The target is a SnoaL-like domain-containing protein from Actinomycetes.

Target sequence: MTTFAPHRETVEAFVDCMNGGADKDALSGILAEDVVLYSPLDDEPVTGREAVLEAIRTVSVMAADLRYGEVLTGETHHAAHFRLEINDTGVNGMDNIRLDADGQIAEVTIWWRPLPTGVEMQGHLAGLLGMKPWELLTHTG

Starting nanobody, numbered sequentially along the chain: EVQLVESGGGLVQAGESLRLSCAASGSISSFSYSGWYRQPPGKQREGVAAIFSDGEAIYAESVKGRFAISKANAKNTVYLQMNSLRPEDTAVYYCKVNYERTNYWGQGTQVTVSS

The two are predicted to dock like this:
Amino acid sequence: MTTFAPHRETVEAFVDCMNGGADKDALSGILAEDVVLYSPLDDEPVTGREAVLEAIRTVSVMAADLRYGEVLTGETHHAAHFRLEINDTGVNGMDNIRLDADGQIAEVTIWWRPLPTGVEMQGHLAGLLGMKPWELLTHTG
Amino acid sequence: EVQLVESGGGLVQAGESLRLSCAASGSISSFSYSGWYRQPPGKQREGVAAIFSDGEAIYAESVKGRFAISKANAKNTVYLQMNSLRPEDTAVYYCKVNYERTNYWGQGTQVTVSS
Repeated sequence: MTTFAPHRETVEAFVDCMNGGADKDALSGILAEDVVLYSPLDDEPVTGREAVLEAIRTVSVMAADLRYGEVLTGETHHAAHFRLEINDTGVNGMDNIRLDADGQIAEVTIWWRPLPTGVEMQGHLAGLLGMKPWELLTHTG
Repeated sequence: EVQLVESGGGLVQAGESLRLSCAASGSISSFSYSGWYRQPPGKQREGVAAIFSDGEAIYAESVKGRFAISKANAKNTVYLQMNSLRPEDTAVYYCKVNYERTNYWGQGTQVTVSS
């Protein structure tokens, strides 16, 4: 028998909250205390409810636009698709989300495409977040 | 629908202060958040500061300790106090609000900081 990851309604609440201005109390209520975020900005994960709240709320409100759309449910994870824009630079992305037994978000992994635009986006967000900016260099012909 | 009008920009010397105002019109509802963004000459628009409905504020690292965002709900106005201005703060400054899942932008006000 095929099983599906439980607590899709928590992910839908996350999407609604992120689209509605990233309310602190609402997000805090659905993130596990020990939540881990694997972002595309750096290899170092962000750990803990307070740090993850700060990171996702900062990107959400300081970026020009962040909009979530479709939620897909697999056997162990849910995926929430989004678009993130800063000025004319935009990436399409996906949050891969695992819930814990209590139905709180325990793990979020964020992927972006396309890669060159993702590097440019990292550069914009790095300045905002006090991180090292990456730069895409191409080989000379 | 929300309409926004920024004011308070101008030409100042490095080290001086300016206060920007963003007056909202068309709607008198609580915003999820309000924020200030800037576009330096020849560069892309970047976030400067945001304030949530509960009064919590977030700042870009480059302006922490120098800029302060605030709001006066009774006046339906968001402010950006900019102290210790530097030439690199030169930009067009835009107000943005989020209301009922929609972002609304002002038309911008020019701030020029001469050395």

Every structure and binding outcome here is a prediction from a modelled interface, not a measurement.

Briefly, what does Y59G+K96R+R101W do to binding?

Prediction: It impairs it badly. In CDR3, Lys96 hydrogen-bonds to the backbone of target Ala63 and Ala64, while arginine reaches only Ala64. Trp101 covers the same target residues as Arg101, and CDR2 position 59 stays marginal. Framework Gln44 also loses hydrogen bonds to target Thr89 and Glu120, so the binder may sit differently. The starting sequence remains the working design.

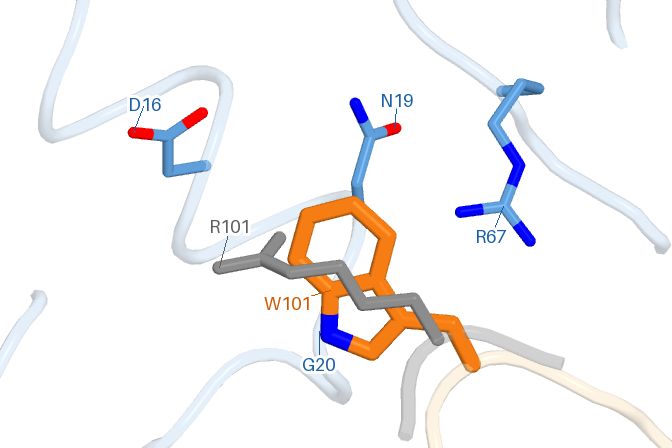
R101W beside target Asp16, Asn19, Gly20 and Arg67, with the old side chain gray, the new one orange and the target's residues blue. Here and below, any dashes link polar atoms that lie close in one sampled model; some don't hold up in repeat predictions, and the text doesn't count them.

For the Y59F+N98H+N103V variant, which way does binding move?

Prediction: It stays about level. In CDR3, His98 hydrogen-bonds to the backbone of target Asn19 and rests against Gly20, where Asn98 only brushed the surface. Val103, however, cannot make Asn103's hydrogen bond to target Asp65, and Phe59 remains peripheral. Gain and loss may cancel, and nothing is kept.

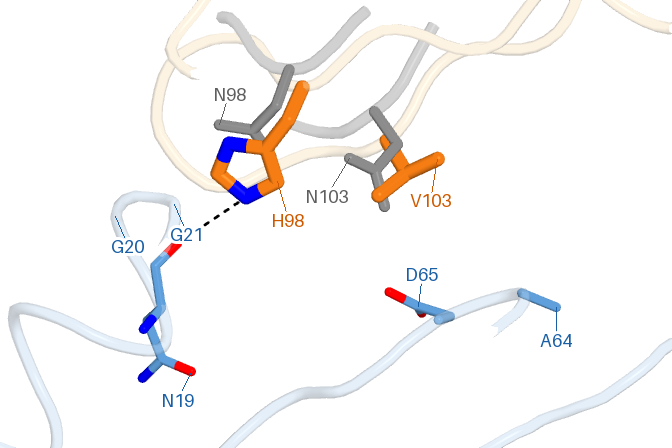
N98H and N103V with target Asn19, Gly20, Gly21, Ala64 and Asp65.

Suppose N98H+T102E were present. Would the nanobody be a poorer binder?

Prediction: No, a better one. His98 again finds the backbone of target Asn19. Further along CDR3, Thr102 had no steady partner, but the longer, negatively charged Glu102 forms a salt bridge with target Arg67. Either contact could help, and both mutations enter the working design.

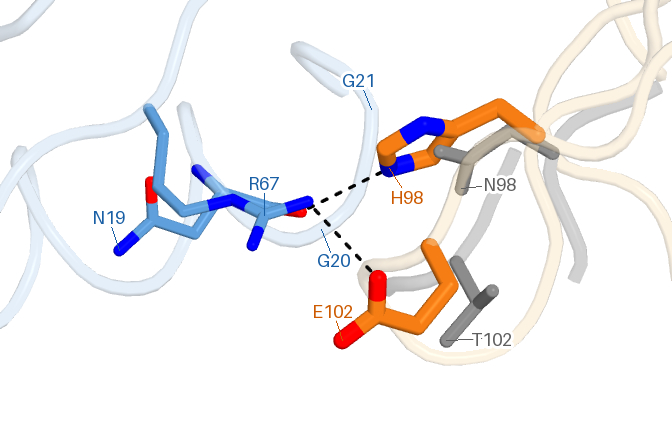
N98H and T102E with target Asn19, Gly20, Gly21 and Arg67.

What does S32F+F52L+I58V do to binding?

Prediction: It impairs it severely. In the working design, CDR1's Ser32 hydrogen-bonds to the backbone of target Gly20. In CDR2, Phe52 lies against target Arg57 and Val61, and Ile58 against Thr58 and Met62. Shrinking both hydrophobic side chains while adding a ring at 32 may spoil the fit, but the variant has no reliable docking position to inspect.

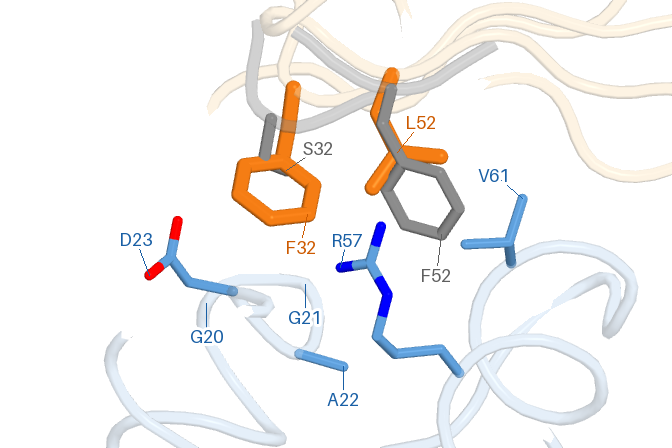
S32F and F52L near target Gly20, Gly21, Arg57 and Val61.

In which direction does A50L+F52L+E56D shift binding?

Prediction: Steeply downward. All three positions are in CDR2 and face one target helix: Ala50 touches Val61, Phe52 covers Arg57 and Val61, and Glu56 pairs with Arg57. Again the model cannot place the binder with confidence. F52L is common to this variant and the previous one, which makes it a suspect without proving the case.

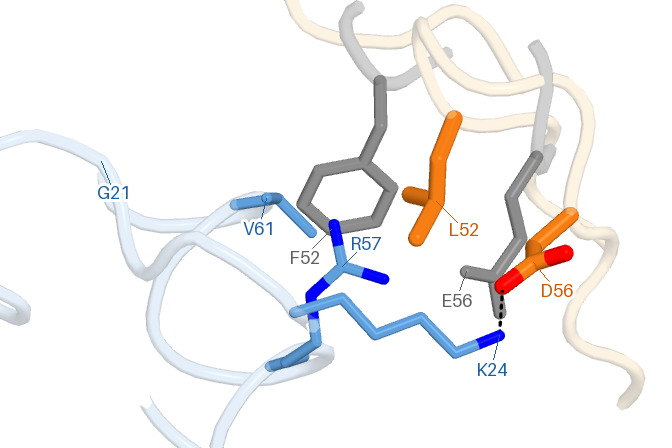
F52L and E56D near target Gly21, Lys24, Arg57 and Val61.

Would S32A+E56D+R101D make a poorer binder?

Prediction: No, a better one. Asp56 forms salt bridges with both Lys24 and Arg57 of the target, where Glu56 engaged only Arg57, and the binder's Asp54 now pairs with Arg57 too. Ala32 gives up the hydrogen bond to target Gly20. Asp101 touches only target Asn19, losing the salt bridge that Arg101 had by now made with Asp16. Better charge pairing around CDR2 plausibly outweighs these losses, and all three mutations are carried forward.

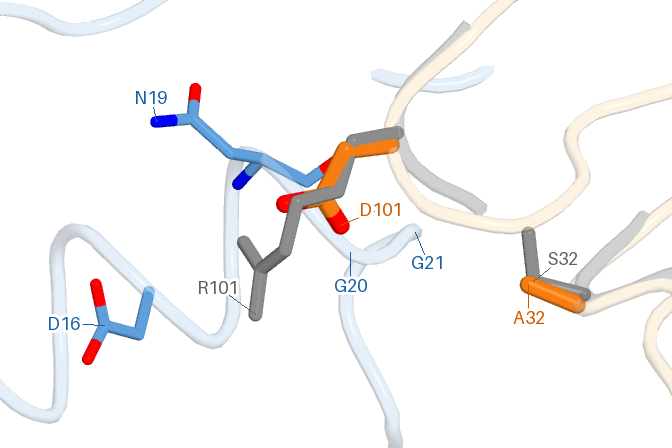
R101D and S32A with target Asp16, Asn19, Gly20 and Gly21.

Briefly, how does F52N+D101N affect binding?

Prediction: It impairs it greatly. Small, polar Asn52 only grazes target Arg57 and leaves Val61. The surrounding CDR2 contacts fray as well: Asp54 and Asp56 each lose a salt bridge, and Asp54 ends up near the target's like-charged Asp23 and Asp25. Asn101 keeps its contact with target Asn19 and adds a backbone hydrogen bond to Arg67. The lost ring is a likely cause, though not an isolated one.

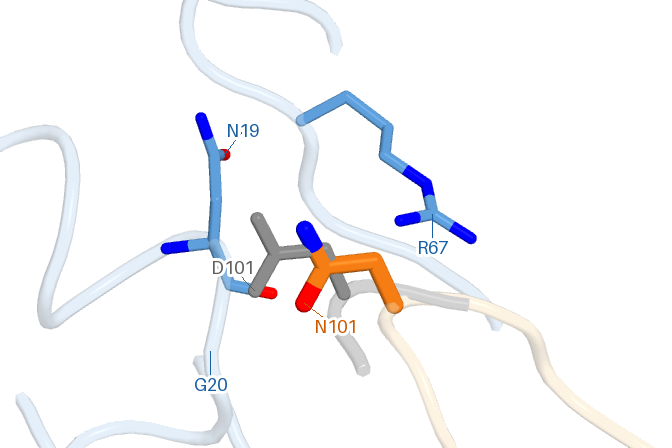
D101N with target Asn19, Gly20 and Arg67.

For the A50P+D56T variant, which way does binding go?

Prediction: There is no clear change. Pro50 keeps alanine's contact with target Val61 and extends it to Met62, while neutral Thr56 forfeits both salt bridges, to Lys24 and Arg57. The extra hydrophobic contact may compensate, or those bridges may matter less than they appear to. The working design stays as it is.

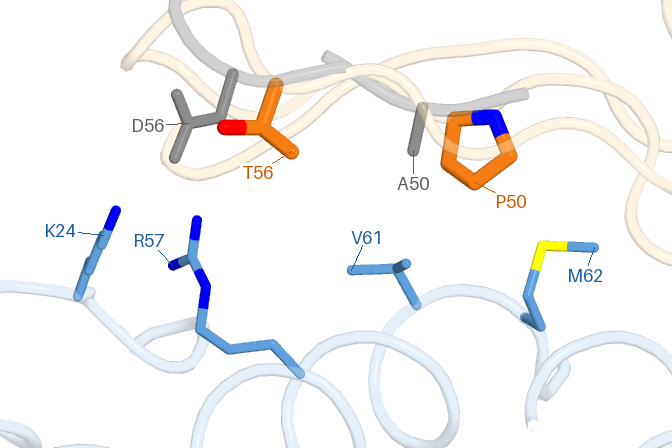
A50P and D56T with target Lys24, Arg57, Val61 and Met62.

Suppose the binder carried A50Y+Y59M+D101R. Would it bind less well?

Prediction: Yes, less well. Tyr50 touches target Val61 and Met62, Met59 is as peripheral as Tyr59, and Arg101 restores the salt bridge to target Asp16. These contacts do not explain the decline. One clue is that framework Tyr37 moves its hydrogen bond from the backbone of target Val61 to that of Met62 and Ala64, perhaps displaced by the bulk at 50.

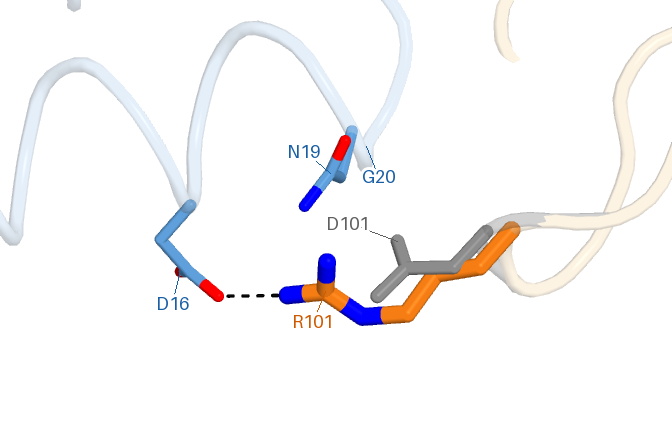
D101R with target Asp16, Asn19 and Gly20.

What is the effect of Y33W+F52Q on binding?

Prediction: It impairs it sharply. In CDR1, Trp33 lies against target Gly21 and Val61 just as tyrosine did. Gln52 trades the ring's contact with Arg57 and Val61 for hydrogen bonds to Arg57 and the backbone of Gly21 and Ala22. The binder's Asp54 loses its salt bridge and approaches target Asp25. Polar groups must shed water to bind, so the new bonds may be poor payment for lost hydrophobic contact.

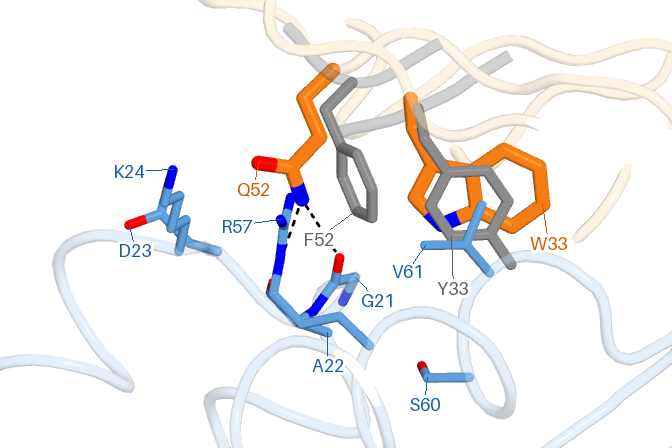
F52Q and Y33W with target Gly21, Ala22, Arg57 and Val61.

In which direction does I28T+A57L+N103D move binding?

Prediction: Upward. The contacts offer little explanation. Neither position 28 in CDR1 nor 57 in CDR2 touches the target steadily, before or after. Asp103 replaces a hydrogen bond to target Asp65 with a close approach of like charges, normally a penalty. The binder's Ile58 does regain contact with target Val61, so a subtle change in loop position is possible. All three mutations join the working design.

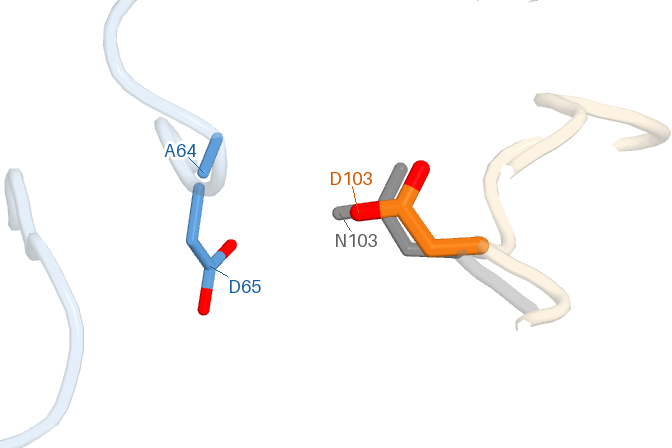
N103D with target Ala64 and Asp65.

Would A50I+F52L leave the nanobody a poorer binder?

Prediction: Yes, a poorer one. Ile50 touches target Val61, as alanine already did. Leu52 only skims Gly21, Arg57 and Val61, and the binder's Ile58 slips off Val61. Being hydrophobic seems insufficient at 52, where leucine lacks the reach and flat face of phenylalanine.

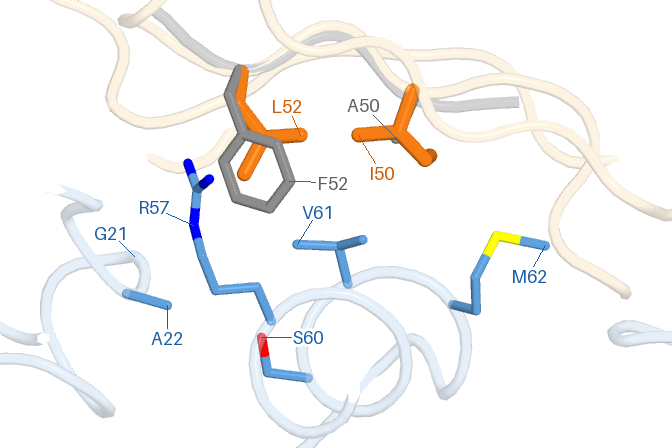
F52L and A50I with target Gly21, Arg57, Val61 and Met62.

Briefly, what does F52Q+D56Y do to binding?

Prediction: It impairs it heavily. The mutations remove both the ring that covers target Arg57 and Val61 and the negative charge that pairs with Lys24 and Arg57. No trustworthy bound arrangement emerges, so the new contacts are unknown. Since threonine was tolerated at 56, lost charge alone is an unlikely explanation.

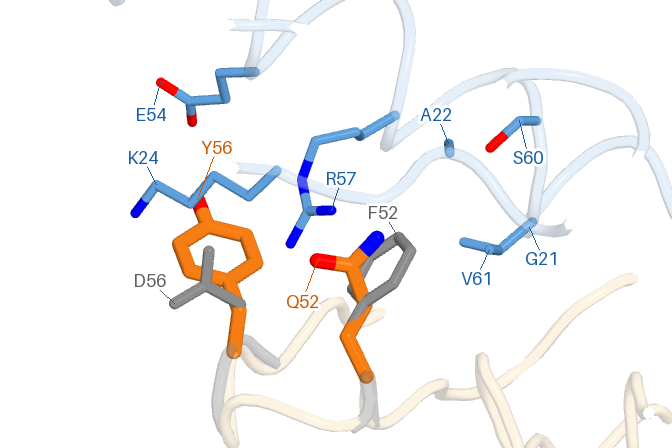
F52Q and D56Y, laid onto the earlier design's pose, near target Lys24, Glu54, Arg57 and Val61.

For the Y33W+F52A variant, which way does binding change?

Prediction: Far downward. Ala52 loses target Val61 and scarcely reaches Arg57. Trp33 keeps tyrosine's contacts, spreads onto Arg57 and hydrogen-bonds to the backbone of target Gly21, yet a larger ring in CDR1 apparently cannot stand in for the one in CDR2. Framework Gln44 and Glu46 also lose their packing against target Asn87 and Leu128.

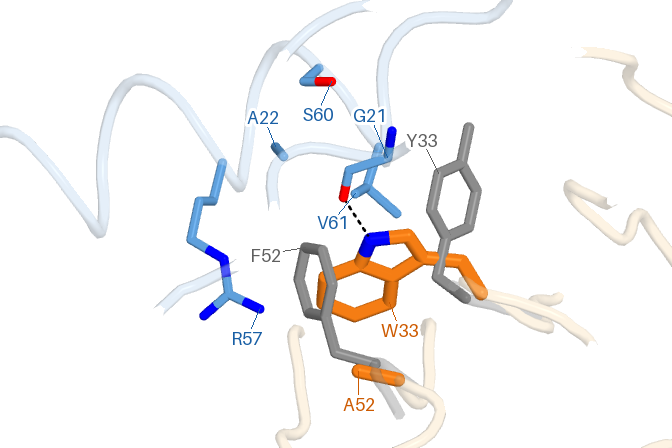
Y33W and F52A with target Gly21, Ala22, Arg57 and Val61.

Suppose I58Y+D101N were present. Would binding be weaker?

Prediction: Yes, much weaker. Tyr58 keeps isoleucine's contacts with target Thr58 and Met62 but misses Val61. Nearby, framework Glu46 and Glu61 lose their hold on target Leu128 and Gly130, suggesting that the ring pushes this edge away. Asn101 again contacts target Asn19 and Arg67, but it has now appeared in two much poorer variants and may share the blame.

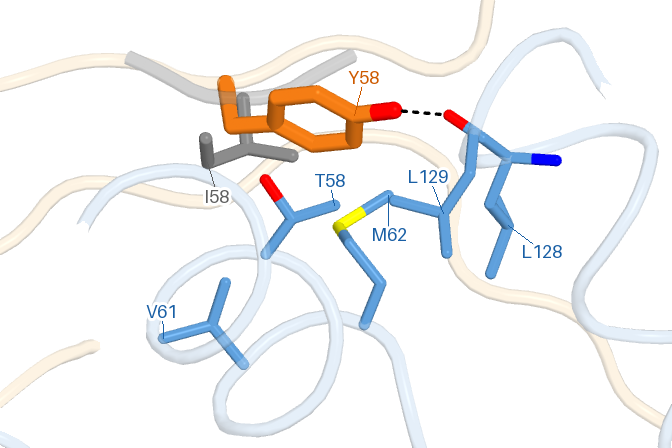
I58Y with target Thr58, Val61, Met62, Leu128 and Leu129.

The best design overall carries I28T+S32A+E56D+A57L+N98H+R101D+T102E+N103D. It is predicted to bind far better than the start, with a confidently modelled interface.

Final sequence: EVQLVESGGGLVQAGESLRLSCAASGSTSSFAYSGWYRQPPGKQREGVAAIFSDGDLIYAESVKGRFAISKANAKNTVYLQMNSLRPEDTAVYYCKVHYEDEDYWGQGTQVTVSS

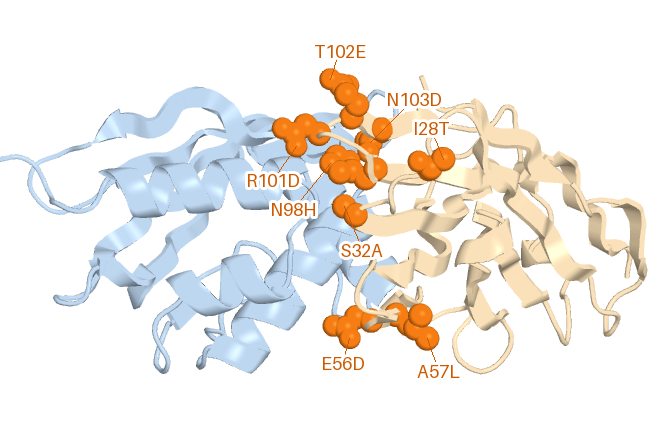
The whole final complex, with the target pale blue, the binder pale orange and the side chains that differ from the start as orange spheres.

The predictions favor a close hydrophobic fit around the target's Val61, supplied by the binder's Tyr33, Ala50, Phe52 and Ile58. Phe52 has the strongest case: every variant that replaces it fares worse, although none changes it alone. Position 50 seems to suit a compact side chain, alanine or proline, and no variant improves by replacing Tyr33 or Ile58.

Around that core, the predictions favor acidic residues at 54 and 56 facing target Arg57 and Lys24, though the charge at 56 is not indispensable. His98 and Lys96 supply hydrogen bonds to the target backbone at Asn19 and Ala64, and framework Tyr37, Gln44, Glu46 and Glu61 extend the interface. An acidic CDR3 accompanies the gains, but its role is unclear: Asp101 makes little contact, Glu102's salt bridge is not among the final contacts, and Asp103 sits beside a like charge.

The changes to avoid, on these predictions, are smaller or polar side chains at 52, bulky ones at 50 or 58, and probably the replacement of Asp101, even when they bring new hydrogen bonds.